# Mutating a minibinder against an HTH hxlR-type protein

A phenylalanine offers its ring from a largely helical site, among other nonpolar side chains and a few charged ones. It belongs to the target, an HTH hxlR-type domain-containing protein from unclassified Elusimicrobiota, whose sequence here may cover only one domain. The binder is a 71-residue minibinder with three helices. All structures and binding outcomes below are computed predictions, and none comes from an assay.

Target: MIMELLGHKDYIRVLLALDDKPLRFSALQKALSLKPTQLDRALKSLRKGHWIIPHVAPTAGGRILVEYRLGKRGTAFLRSFNVFSKDAARRTAALGYSEVAELRSLYR

Starting binder: SDDDEIEAEIDNTAKKISKKEGISKKEWKKYEKFGLNSLKKLGSKLGISEKDTKKIFKNFLKPDYEVLKNQ

A model of the two together, with the target as the first chain:
């Protein structure tokens, strides 16, 4: 499961978008500019692996709102990813590579 | 060698994760290859050695197993 996550950019981007606060589908779609089918597939896979947790919340209008938040597995993954990202940025800056933009584009 | 020790740690941790998730040995080898190859591609572009790439891969797997073993 984690090995699959490492090879799916969209899954990692979803986790990164949830790092600050829970978000609903429409907010994730706007933030990530993903097609609905791409985002739905990612959310289903991440939920199945317990990387994210769906949370049902009522709205002031009486409607049901589903938000997604990081699970413990998702939080642990992002801690590891942040360490990797900092190390990669340090290495790239020391070498003078322009691939820093490529790394940022993979996980923005 | 240090490289062989890193590979052994990766294989051991990945096997433990796969067991916790109920994944067959055939399937976890496929996922392990996929995940490691993805990091090697990125590492090559960033000038990261294969040894350091394997260390990074290990550092993703160990914290994940710590979460799973406490469930």
């Amino acid at each position: 499961m984690i090995m699959e996550l490492l090879g799916h950019k969209d899954y990692i981007r979803v986790l990164l978008a949830l790092d600050d606060k829970p978000l609903r589908f429409s907010a994730l779609q706007k933030a990530l500019s993903l097609k609905p089918t791409q985002l739905d597939r990612a959310l289903k896979s991440l939920r199945k692996g317990h990387w994210i947790i769906p949370h049902v919340a009522p709205t002031a209008g009486g409607r049901i709102l589903v938000e997604y938040r990081l699970g413990k597995r998702g939080t642990a993954f992002l801690r590891s990813f942040n360490v990797f990202s900092k190390d990669a940025a340090r290495r790239t800056a020391a070498l003078g590579y322009s691939e820093v933009a490529e790394l940022r584009s993979l996980y923005r | 060698s240090d490289d062989d020790e890193i590979e052994a740690e990766i294989d051991n941790t990945a096997k433990k994760i796969s067991k916790k998730e109920g994944i067959s040995k055939k399937e976890w080898k496929k996922y392990e290859k996929f995940g490691l190859n993805s990091l090697k591609k990125l590492g090559s572009k960033l000038g990261i050695s294969e040894k350091d790439t394997k260390k990074i891969f290990k550092n993703f797997l160990k914290p994940d197993y710590e979460v799973l073993k406490n469930q």

That phenylalanine is target F84, initially contacted by binder L42, I56 and F60. Each variant mutates the binder and is compared with the working design, the best one so far.

## 1. E21T

Binder E21, in helix 1, rests against target M1 and forms a salt bridge with target R73. E21T seems, in the prediction, to hurt binding badly. The variant has no reliable placement on the target. Threonine is short and neutral, so it probably cannot span the gap to the arginine. E21 stays.

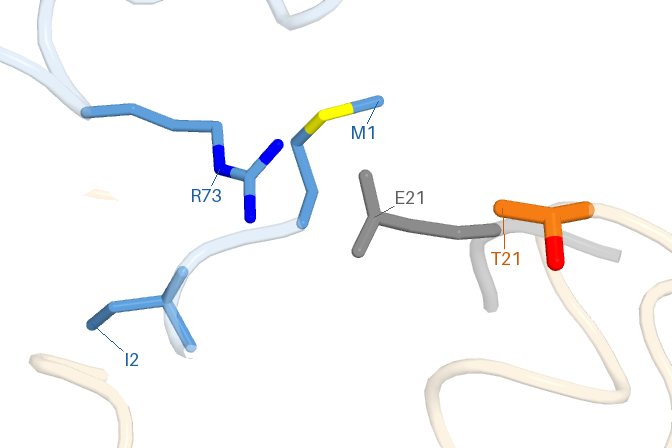
E21T overlaid on the earlier pose near target M1, I2 and R73, with the old side chain gray, the new one orange and target residues blue. Only one of the repeated predictions is pictured each time, with dashes for its possible hydrogen bonds; some don't hold up in repeat predictions, and the text doesn't count them.

## 2. E32Q

Binder E32, in helix 2, only grazes target M3. There is reason to expect that E32Q makes binding much weaker. The predicted complex becomes uncertain. Glutamine keeps the shape and removes the charge, so the charge may matter, though the faint contact does not explain how. The mutation is dropped.

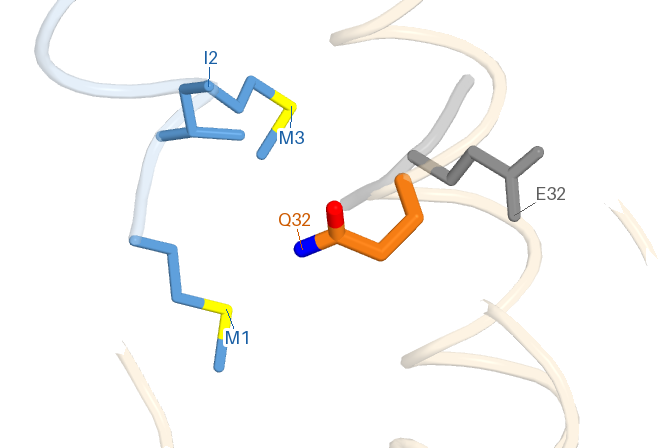
E32Q with target M1, I2 and M3.

## 3. K45I

Binder K45, in helix 2, forms a salt bridge with target E102. Versus the working design, K45I is predicted to bind far worse. No trustworthy binding mode emerges. Isoleucine is uncharged and branched close to the backbone, and may lack the reach and flexibility that suit lysine to this spot. K45 is retained.

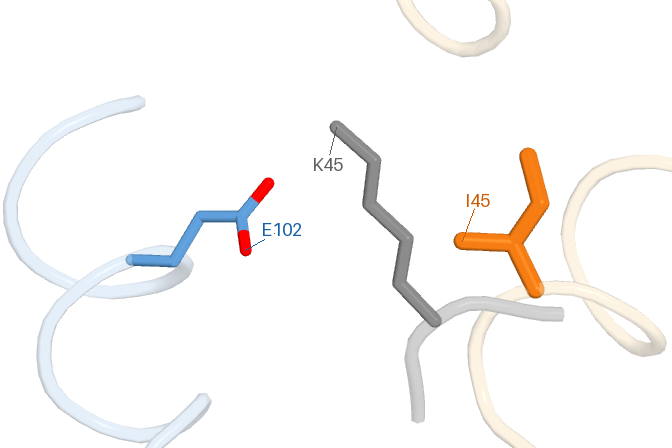
K45I overlaid on the earlier pose, with target E102.

## 4. G35Y

Binder G35, in helix 2, makes slight contact with target M3 and L6. The modelled effect of G35Y is a large loss of binding, and the binder's position becomes doubtful. Glycine lets a helix approach its partner closely, and a tyrosine ring probably finds no room here. The working design keeps G35.

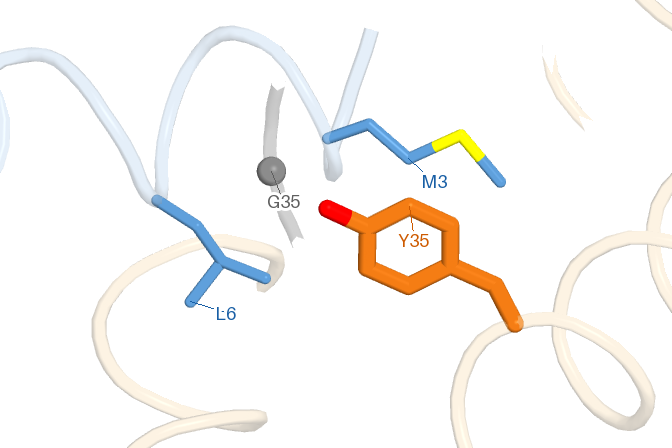
G35Y with target M3 and L6.

## 5. L42V

Binder L42, in helix 2, lies against target F84 and L103. The expectation from the model is that L42V makes binding much stronger. Valine contacts target L106 instead, while binder D64 adds packing against target R73, its salt-bridge partner. A smaller side chain that is still nonpolar may let helix 2 settle more comfortably into this hydrophobic patch. L42V enters the working design.

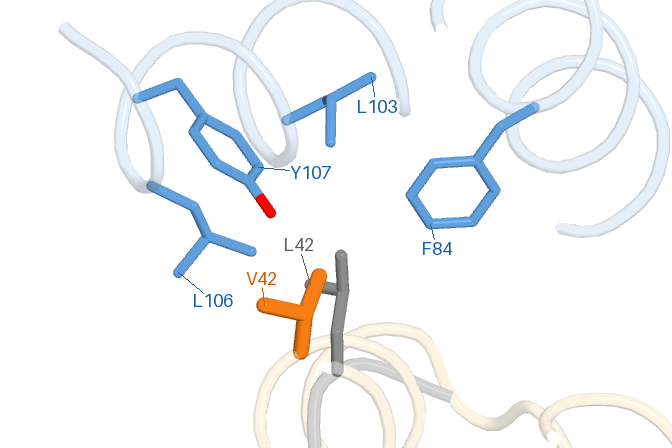
L42V with target F84, L103, L106 and Y107.

## 6. I56V

Binder I56, in helix 3, presses on target F84. Against the working design, I56V is predicted to bind far worse, with no dependable docking. Valine is one carbon smaller, and that carbon may be what reaches the ring. Trimming a side chain can evidently have opposite effects at two positions near the same target residue. I56 stays.

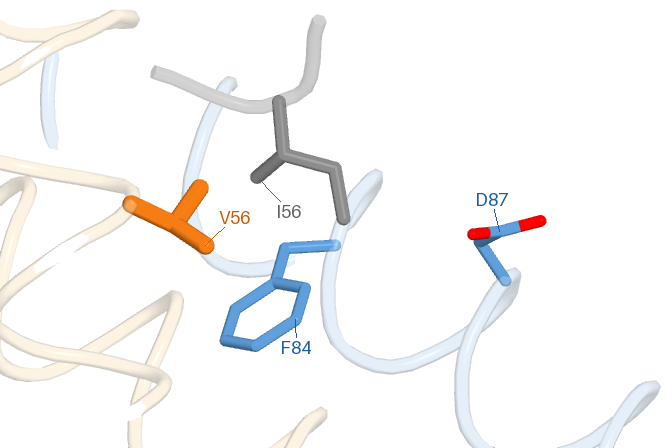
I56V overlaid on the earlier pose, with target F84 and D87.

## 7. E21S

Binder E21 still touches target M1 and pairs with target R73. E21S appears to hurt predicted binding severely. The model cannot settle on an arrangement of the two chains. Like threonine, serine offers a hydroxyl close to the backbone, probably a poor substitute for a carboxylate held out toward the arginine. The mutation is set aside.

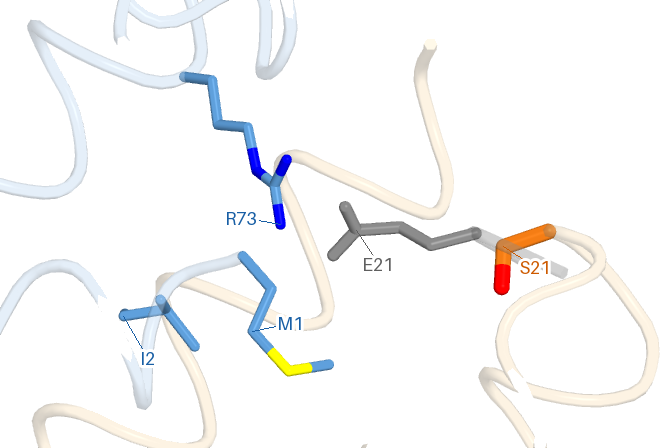
E21S overlaid on the earlier pose, with target M1, I2 and R73.

## 8. F34K

Binder F34, in helix 2, covers target E4 and G7. There is reason to expect much weaker binding with F34K, whose interface is not reliably predicted. Lysine could in principle pair with target E4, but it probably cannot replace a flat ring lying over the backbone that target G7 leaves exposed. F34 is retained.

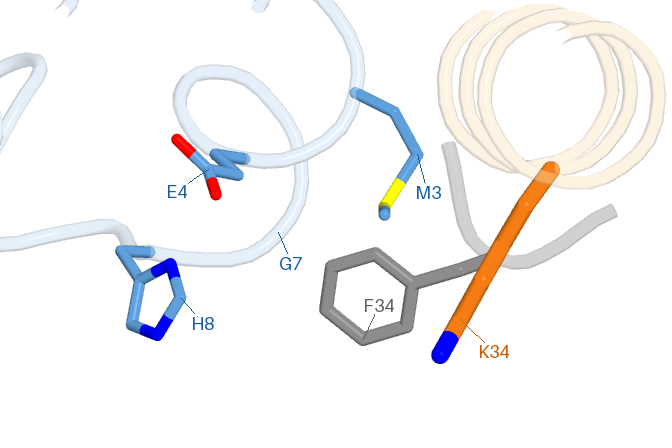
F34K with target M3, E4, G7 and H8.

## 9. S38H

Binder S38, in helix 2, brushes target L6 and G7. Versus the working design, S38H binds far worse in the prediction, and its placement is unclear. Position 38 is one turn from binder G35 and faces the same stretch of target, so the histidine ring likely crowds a narrow gap. S38 stays.

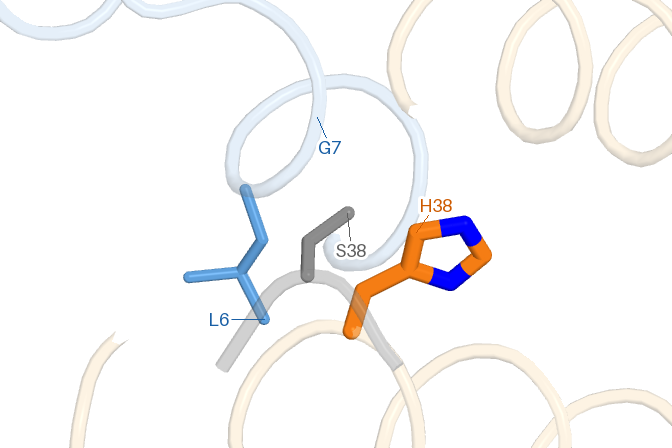
S38H with target L6 and G7.

## 10. E21D

Binder E21 lies along target M1, with its carboxylate at target R73. E21D seems to hurt modelled binding badly, leaving no credible complex. Aspartate keeps the charge but is one methylene shorter. Together with the threonine and serine results, this suggests that charge alone is insufficient and the position needs glutamate's length. E21 is kept.

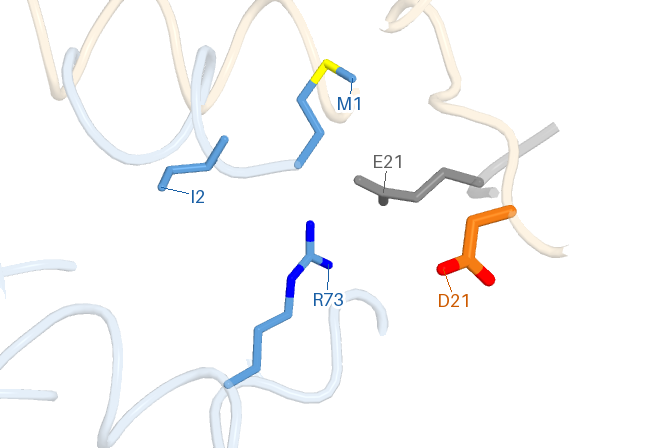
E21D overlaid on the earlier pose, with target M1, I2 and R73.

## 11. N59F

Binder N59, in helix 3, is in light contact with target S80, to which it makes a backbone hydrogen bond in the starting complex. N59F is expected to make binding much weaker. The model no longer places the binder with any certainty. Although target aromatics lie nearby, a bulky ring may obstruct the close approach to that serine. The mutation is dropped.

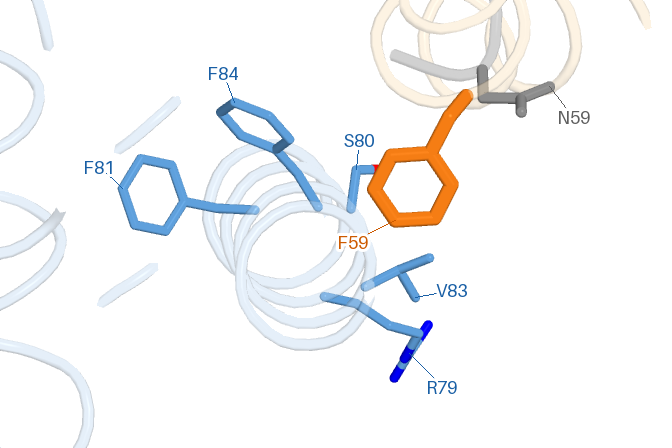
N59F overlaid on the earlier pose, with target R79, S80, F81, V83 and F84.

## 12. K45R

In the current working design, binder K45 makes only marginal contact with target E102. Compared with that design, K45R is predicted to bind far worse, and no reliable interface forms. Arginine preserves the positive charge, so charge cannot be the whole requirement. Its broad tip may fit poorly where lysine's slender chain fits, but the contacts do not settle this. K45 stays.

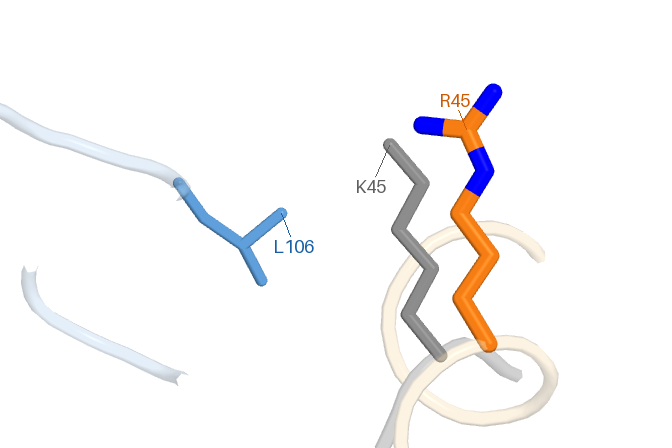
K45R overlaid on the earlier pose, with target L106.

## 13. Y31W

Binder Y31, in helix 2, sits against target M1, M3 and E4. Y31W looks very harmful to predicted binding, and the docking becomes ambiguous. Tryptophan remains aromatic, but it is wider and lacks the hydroxyl. It probably fits less well against the start of the target chain. Y31 is retained.

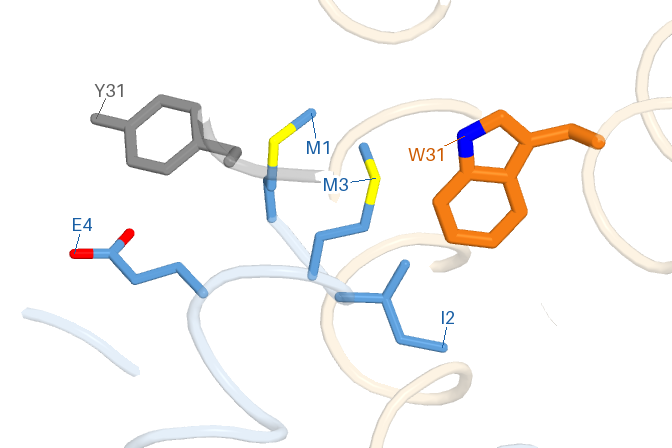
Y31W overlaid on the earlier pose, with target M1, I2, M3 and E4.

## 14. I17R

Binder I17, in helix 1, lightly touches target M1, I2 and R73. There is reason to expect that I17R makes binding much weaker. The variant finds no convincing seat on the target. It puts a long, positive side chain beside two nonpolar residues and another arginine, so both crowding and repulsion are plausible. I17 stays.

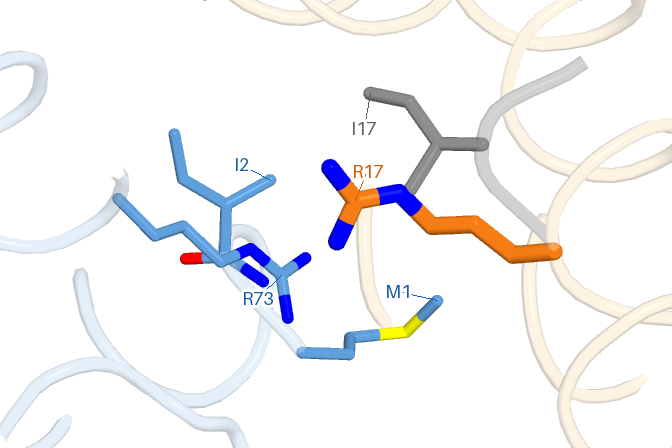
I17R overlaid on the earlier pose, with target M1, I2 and R73.

## 15. V42K

Binder V42, introduced in variant 5, leans on target L106. Versus the working design, V42K is computed to bind far worse, with an unreliable binding mode. Lysine brings extra length and a charge into a hydrophobic patch. The leucine, valine and lysine results all fit a preference for a compact, nonpolar side chain. V42 is kept.

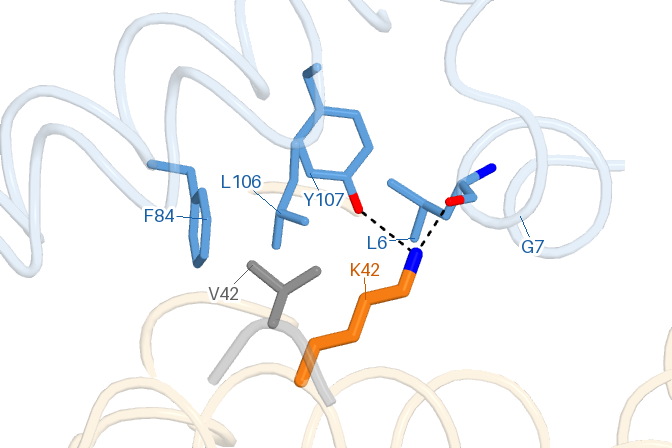
V42K with target L6, G7, F84, L106 and Y107.

## 16. E32K

Binder E32 now makes a packing contact with target M3. In the model, E32K seems to hurt binding greatly, and the complex is poorly defined. Both removing and reversing this charge are unfavorable, yet E32 has no salt bridge to the target. It may help organize the lysine-rich binder itself, though the interface contacts cannot show that. E32 stays.

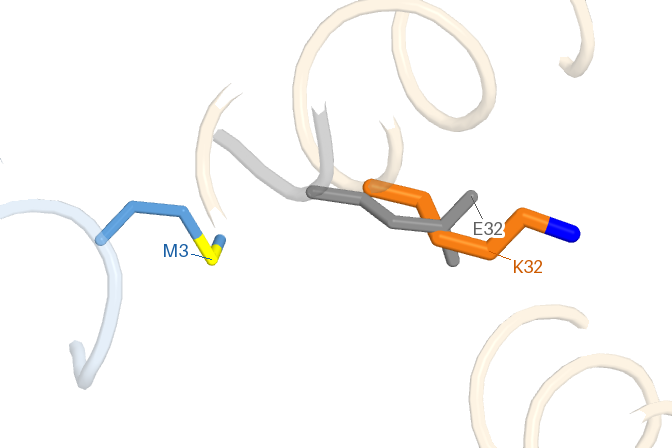
E32K with target M3.

## 17. S18A

Binder S18, in helix 1, skims target M1 and M3. S18A is expected to make binding stronger. Alanine keeps only a faint contact with target M1. Elsewhere, binder I48 gains contact with target F84 and binder F60 with target I2, while binder E32 loses its packing against target M3. Alanine favors helices and removes a hydroxyl near two methionines, which may allow a slightly different seating. S18A joins the working design.

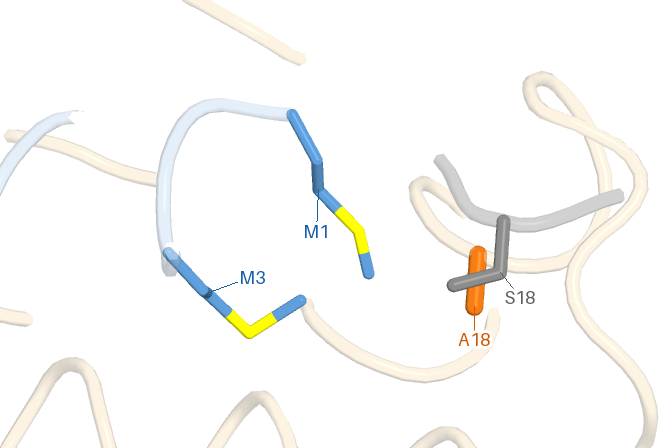
S18A with target M1 and M3.

## 18. D3E

Binder D3, near the start of helix 1, has no consistent contact with the target. Versus the working design, D3E is predicted to bind about equally well. Glutamate also stays clear of the target, and although binder F60 loses its contact with target I2, the outcome hardly moves. Keeping the same charge away from the interface probably changes little. D3 is retained.

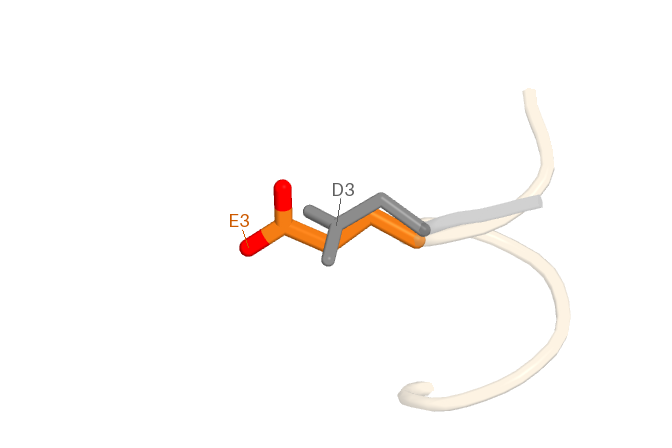
D3E, with no target residue close enough to be drawn.

## The final design

The best design overall carries S18A/L42V. It is predicted to bind far better than the starting design, and its interface is modelled with confidence.

Final binder: SDDDEIEAEIDNTAKKIAKKEGISKKEWKKYEKFGLNSLKKVGSKLGISEKDTKKIFKNFLKPDYEVLKNQ

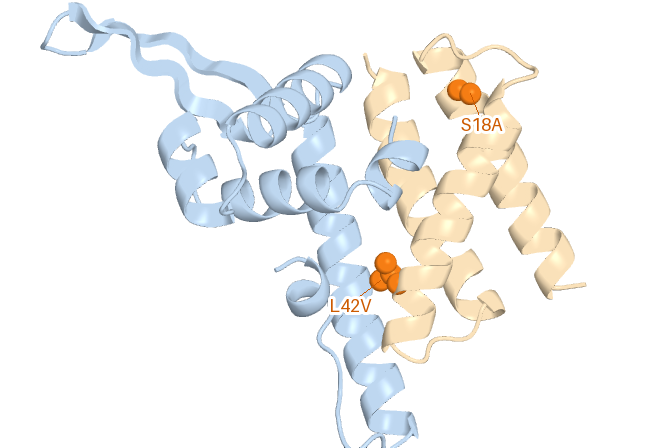
The whole final complex, with the target pale blue, the binder pale orange and the side chains that differ from the start as orange spheres.

## What this target wants from a binder

The predictions favor nonpolar side chains gathered around target F84. In the final complex these are binder L39, V42, L46, I48, I56 and F60, so V42 now contacts the ring rather than target L106. Binder F60 also reaches target I2, L6, F77, S80 and F81, while binder L46 extends to target A101, L103 and L106. Size appears to matter, with valine preferred at binder position 42 and isoleucine at 56.

Around the target's N-terminus, the favored binder residues are the aromatics Y31 and F34, nonpolar I17, and small side chains at 18, 35 and 38. Binder F57 adds contact with target M3 and L6.

Acidic residues meet the target's arginines: binder E21 and D64 pair with target R73, and binder D52 with target R91. Only E21 is varied among these, and it seems to need both its length and its charge. The predictions also favor keeping binder E32, N59 and K45, the last of which ends up against target L106.

They argue against rings at binder positions 35, 38 and 59, and against positive charge at 17, 32, 34 and 42. Even conservative mutations at the interface call for caution, since E21D, K45R, I56V and Y31W each bring a large predicted loss of binding.